Biochemist: What are the two sequences?

The target, a DUF904 domain-containing protein from Gammaproteobacteria: MSNLQVLTTERLNKLIDETQQTLSELKEEVARRELLQQEHEIMDLDQHMKSAEFNLVGIKNFITYLLDEAKKKK

The starting minibinder: SGIEVEFLEMFIDSLDDEGRRILELLLDGEEEEVADAMADLDDYLEDNEDTVMDILESVHDEVVARRRARN

And where do they meet?

Structural biologist: Three binder helices lie against a largely helical stretch of the target. There, I42, L45, M49, I59, F62, I63, L66 and L67 form a hydrophobic strip, bordered by charged residues such as E41, D46, K60 and E69. Every structure we discuss, and every gain, loss or tie, is a computational estimate, not a measurement. Each design is compared with the parent, the best one so far.

Biochemist: Take E to P at position 49, in binder helix 3. The glutamate rests against target L56.

Structural biologist: The design ranks about the same, so the parent stays. Proline only grazes target L56, suggesting that the glutamate's contact contributes little.

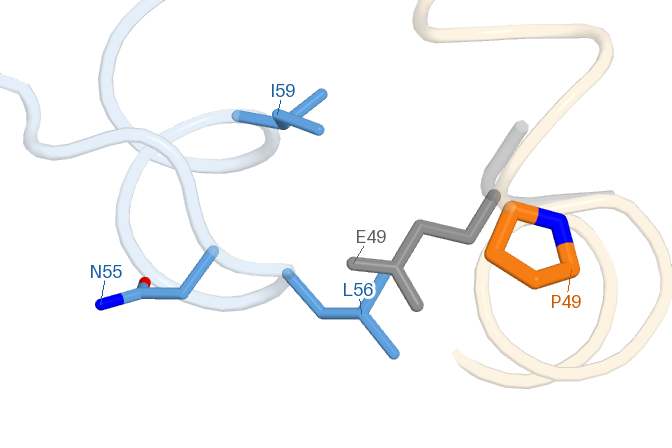
E to P at position 49 beside target N55, L56 and I59, with the old side chain gray, the new one orange and target residues blue. Each close-up shows one of several predicted models, with close polar atoms joined by dashes; the discussion ignores those that don't recur across predictions.

Biochemist: What about E to R at position 46, which just brushes target L56?

Structural biologist: The ranking holds level, and E46 stays. Arginine lies more fully against that leucine, but neither this nor the reversed charge seems to matter.

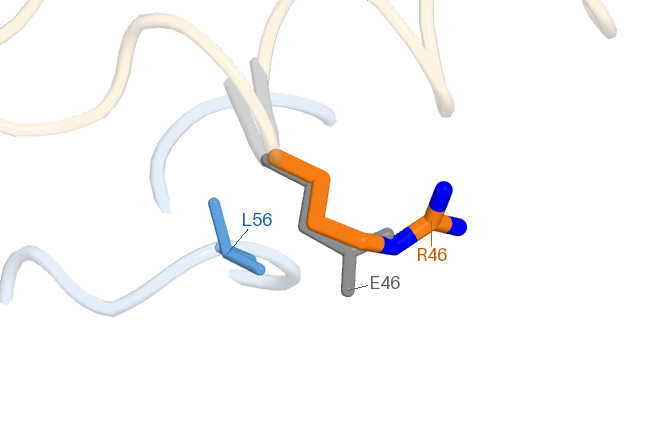
E to R at position 46, with target L56.

Biochemist: Now I to N at position 3, E to I at position 4 and E to R at position 49. In helix 1, I3 touches target E41, I42 and L45. E4 hydrogen-bonds to target Y65 and lies against L66 and E69, while E49 meets target L56.

Structural biologist: This ranks better and becomes the parent. N3 hydrogen-bonds to target E41, I4 nestles among target E41, L45, Y65, L66 and E69, and R49 reaches target F54 and L56. Elsewhere, contacts form with target I63, L67 and K71 while others lapse. Replacing E4 plausibly relieves repulsion from target E69 and covers hydrophobic surface, but no single swap can take the credit.

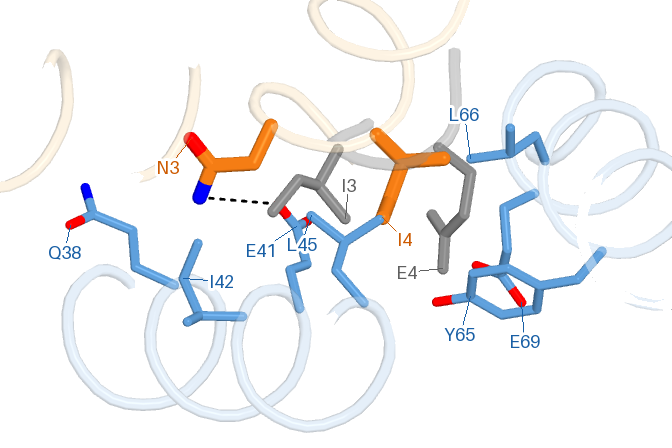
E to I at position 4 and I to N at position 3, with target E41, L45, Y65, L66 and E69.

Biochemist: How about G to W at position 2, L to Q at position 41 and L to V at position 56? G2 skims target E41, and the leucines touch target I63 and F62, respectively.

Structural biologist: It ranks far worse and is dropped. No reliable binding arrangement emerges. Making one leucine polar and shortening the other may weaken the hydrophobic face, though the bulky tryptophan could also be responsible.

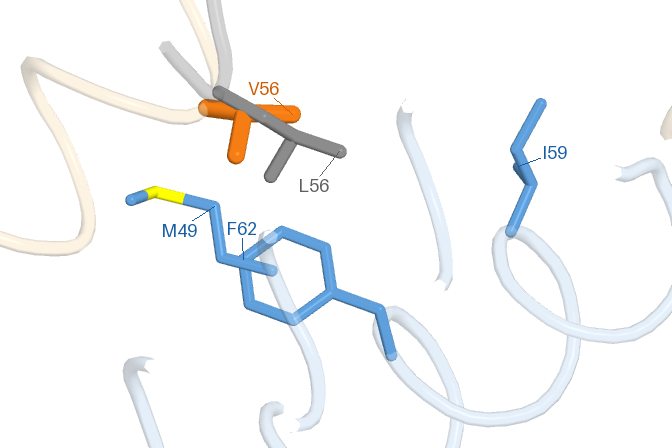
L to V at position 56, with target M49, I59 and F62.

Biochemist: And R to N at position 67? That arginine, late in helix 3, leans on target I42.

Structural biologist: The design ranks better, so N67 is carried forward. Asparagine keeps the contact, binder V64 regains target I42, and binder N71 now touches target L35 and hydrogen-bonds to Q38. The shorter side chain probably lets the binder's tail settle closer.

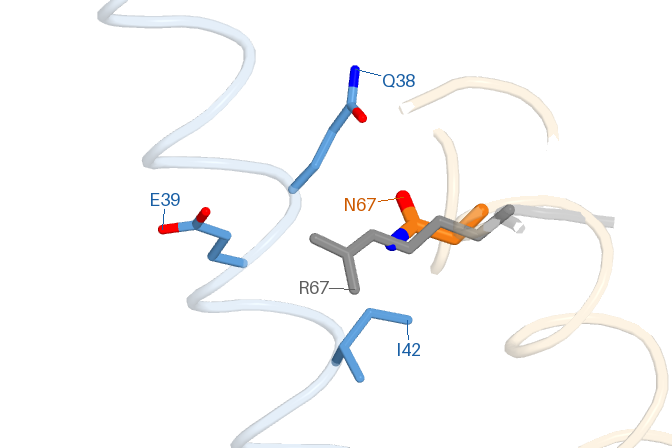
R to N at position 67, with target Q38, E39 and I42.

Biochemist: In helix 2, L27 sits against target L67 and K71. What does L to R at position 27 do?

Structural biologist: There is no real change in rank, and the parent stands. Arginine hardly reaches either residue, and binder L26 loses its backbone hydrogen bond to target K71. These edge contacts appear dispensable.

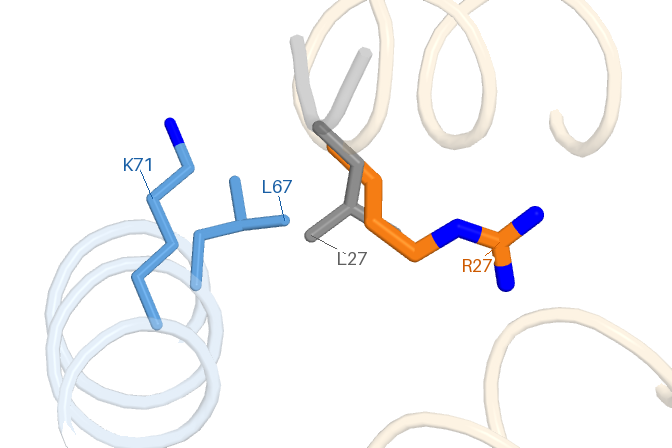
L to R at position 27, with target L67 and K71.

Biochemist: And L to F at position 27, replacing that same leucine?

Structural biologist: It ties with the parent, so leucine remains. The ring keeps target L67 and K71 and adds A70 and K74, while binder M38 meets target K60. With both sparser and richer packing ranking alike, this position looks permissive.

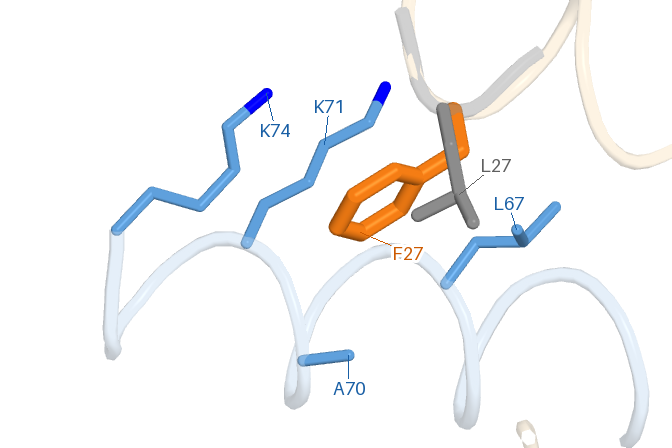
L to F at position 27, with target L67, A70, K71 and K74.

Biochemist: Consider G to A at position 2, N to Y at position 3 and L to N at position 56. G2 is at the fringe of target E41, N3 hydrogen-bonds to it and touches target I42, and binder L56 meets target F62.

Structural biologist: That combination ranks far worse and is discarded, with no dependable placement on the target. Tyrosine may disrupt the bonding to E41, and asparagine is a poor partner for an aromatic hydrophobic patch, but their effects cannot be separated.

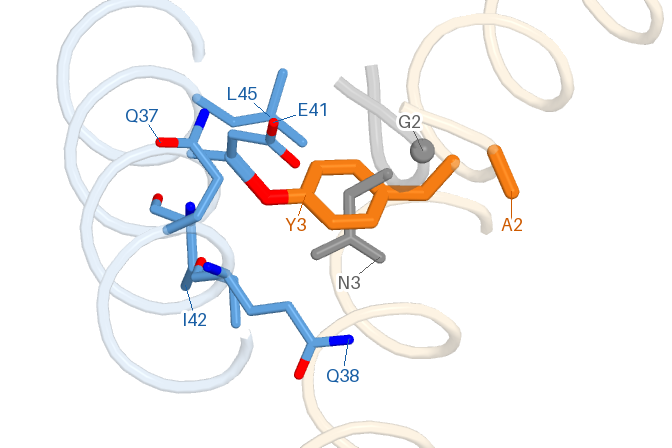
N to Y at position 3 and G to A at position 2, with target Q38, E41, I42 and L45.

Biochemist: What of S to H at position 1, H to W at position 60 and N to Q at position 71? S1 touches target K73 and makes a backbone hydrogen bond to E41. H60 lies on target L45 and M49 and bonds to D46. N71 touches target L35 and bonds to Q38.

Structural biologist: The parent stays, because this ranks far worse. H1 has no lasting contact. W60 spreads over target I42, L45, D46 and M49 without the hydrogen bond, and Q71 keeps only target L35. Binder N3 also loses a bond to target E41. The added packing apparently cannot offset these scattered polar losses.

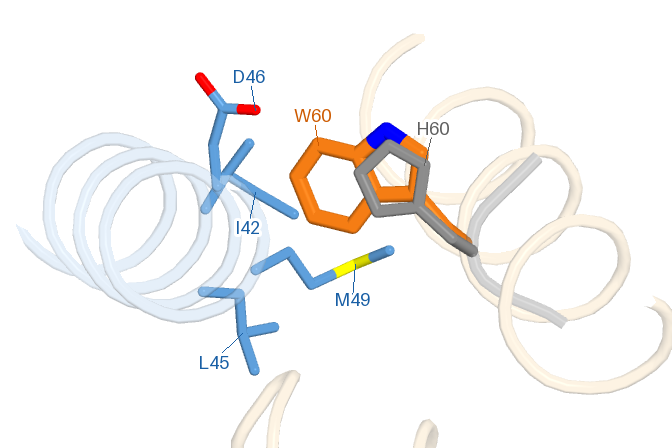
H to W at position 60, with target I42, L45, D46 and M49.

Biochemist: Take L to A at position 26. The leucine touches target L67, and its backbone bonds to target K71.

Structural biologist: The two rank about equally, and L26 is retained. Alanine preserves both interactions, although binder L23 slips off target L67. A backbone bond needs no particular side chain, which may explain the tolerance.

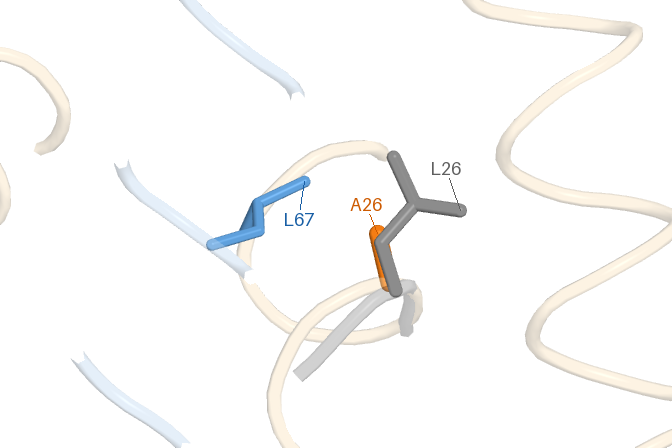
L to A at position 26, with target L67.

Biochemist: Now G to A at position 2, D to F at position 42 and L to D at position 56. G2 grazes target E41, D42 forms a salt bridge with target K60, and binder L56 rests on target F62.

Structural biologist: This ranks far worse, yields no trustworthy complex and is set aside. Phenylalanine cannot make the salt bridge, and aspartate would bring charge to a hydrophobic patch. Every replacement of binder L56 so far accompanies a collapse, which suggests it matters, but each comes with other swaps.

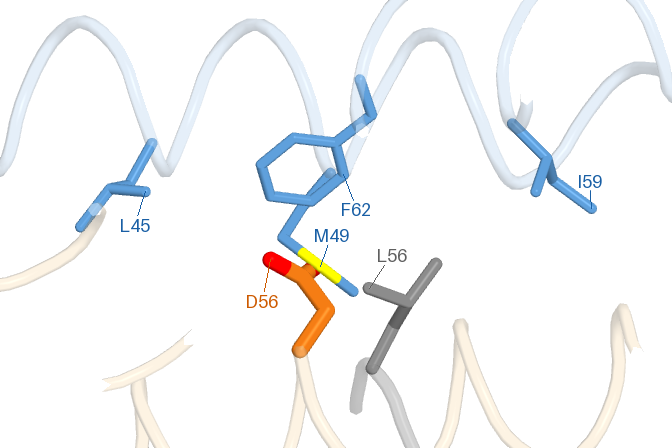
L to D at position 56, overlaid on the parent's pose, with target L45, M49, I59 and F62.

Biochemist: What about L to I at position 45? This helix 3 leucine contacts target I59, K60 and I63.

Structural biologist: The rank is essentially unchanged, so the parent carries on. Isoleucine keeps the same partners, though binder L23 loses target L67. A similarly sized hydrophobic side chain seems to serve equally well.

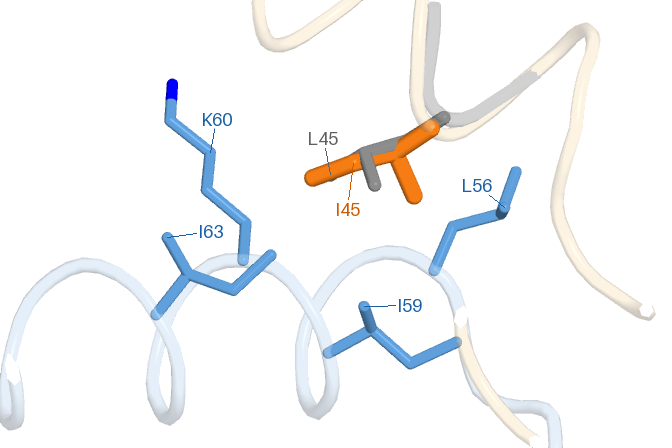
L to I at position 45, with target L56, I59, K60 and I63.

Biochemist: Then N to L at position 3, L to M at position 41 and L to P at position 45? N3 bonds to target E41, L41 touches target I63, and binder L45 covers target I59, K60 and I63.

Structural biologist: Far worse is how it ranks, and none of the swaps is kept. The prediction finds no convincing docking. Proline could distort helix 3 where it grips the target, although it is tolerated at position 49. Leucine's inability to replace N3's side-chain bonding may also contribute.

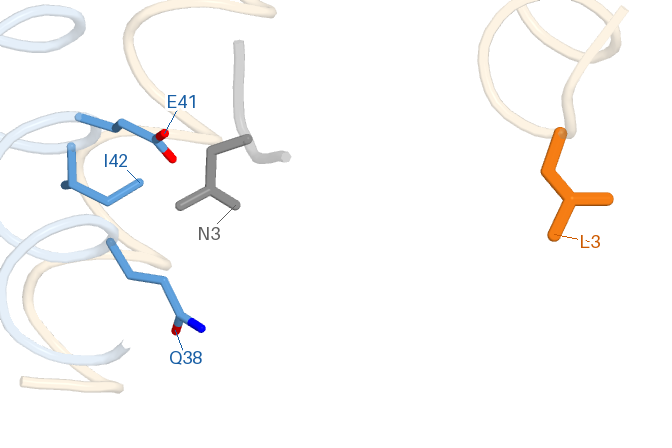
N to L at position 3, overlaid on the parent's pose, with target Q38, E41 and I42.

Biochemist: And G to N at position 2, where glycine only skims target E41?

Structural biologist: It ranks on a par with the parent, which stays. Asparagine merely brushes target E41 and K73, so this position seems peripheral.

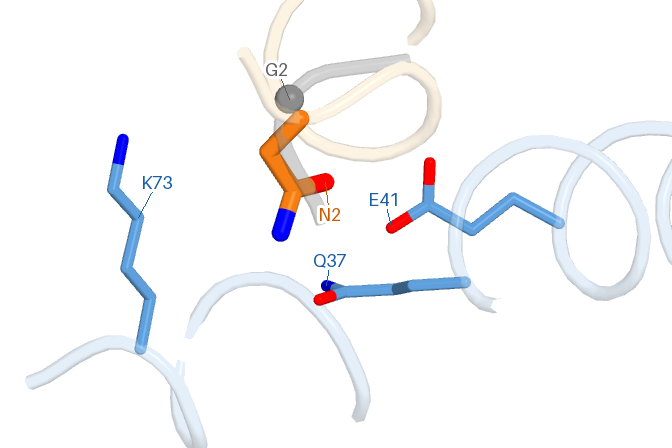
G to N at position 2, with target Q37, E41 and K73.

Biochemist: How does H to Y at position 60 fare? Histidine lies on target L45 and M49 and hydrogen-bonds to D46.

Structural biologist: Neither better nor worse, so H60 remains. Tyrosine preserves the packing and the bond. The tryptophan design lacks that bond, hinting that it matters, though other swaps cloud the comparison.

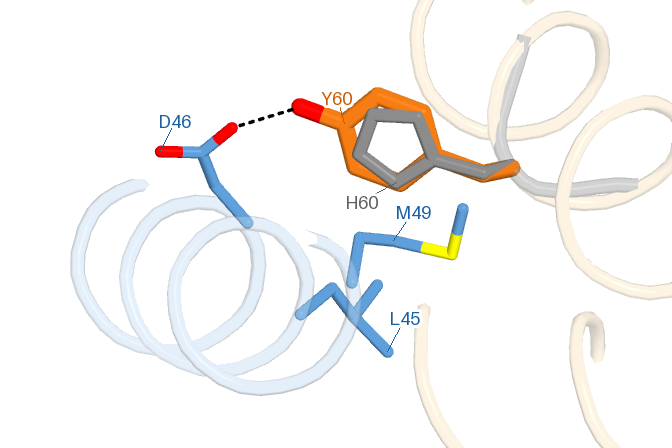
H to Y at position 60, with target L45, D46 and M49.

Biochemist: What about R to L at position 49? The arginine lies against target L56.

Structural biologist: This ranks worse, so arginine stays. Leucine touches target N55, L56 and I59, and nearby binder residues gain contacts too. However, binder M53 loses target A52 and E53, and H60 loses target L45. Helix 3 may shift unfavorably. Losing the positive charge is an incomplete explanation, since glutamate and proline rank alike here in the starting design.

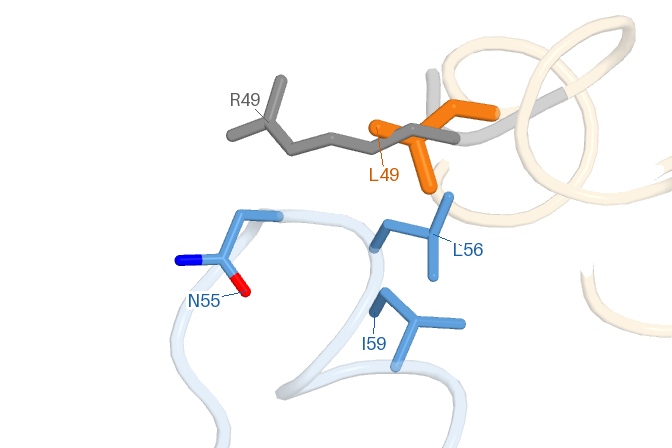
R to L at position 49, with target N55, L56 and I59.

Biochemist: And D to P at position 16, a binder loop residue with no stable target contact?

Structural biologist: It ranks better and becomes the parent. Proline also stays clear of the target, and the only added contact is binder R49 with target N55. That hardly explains the gain; proline may stiffen the loop between helices 1 and 2.

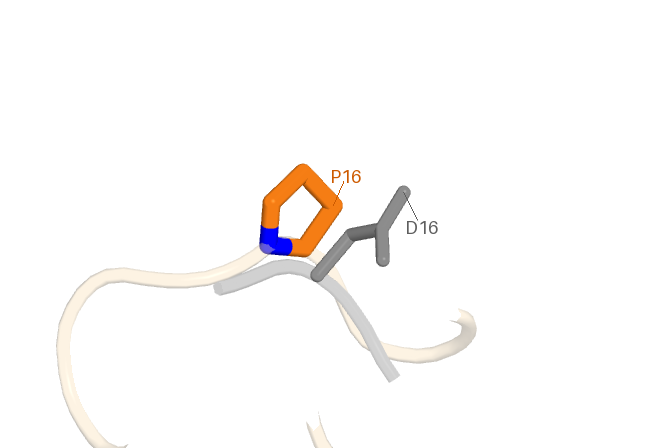
D to P at position 16, with no target residue close enough to be drawn.

Biochemist: Which design is best overall?

Structural biologist: That one, carrying N3, I4, P16, R49 and N67. It ranks far better than the start, and its interface is predicted with confidence.

Its sequence is: SGNIVEFLEMFIDSLPDEGRRILELLLDGEEEEVADAMADLDDYLEDNRDTVMDILESVHDEVVARNRARN

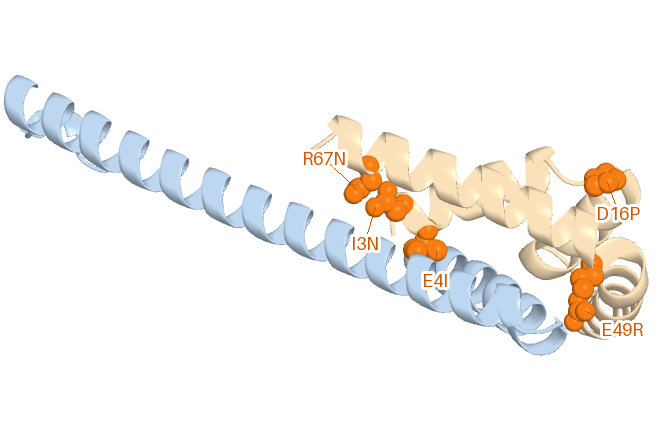
The final complex, with the target pale blue, the binder pale orange and side chains that differ from the start as orange spheres.

Biochemist: So what does this target want from a binder?

Structural biologist: The predictions favor hydrophobic coverage of its strip. Binder I4, F7, L8 and F11 cover target L45, F62, I63, L66 and L67. From helix 3, L41, leucine or isoleucine at 45, M53 and L56 cover target M49, I59, F62 and I63.

Around that core, the favored designs pair binder N3 with target E41, D42 with target K60, histidine or tyrosine at 60 with target D46, and N71 with target Q38. Single swaps support asparagine at binder position 67, proline at 16 and arginine over leucine at 49, while positions 26, 27 and 46 look tolerant.

Combined swaps argue, less certainly, against an acid at binder position 4, smaller or polar residues at 56, proline at 45 and stripping away the bordering hydrogen bonds. Extra contacts alone are no guarantee of stronger predicted binding.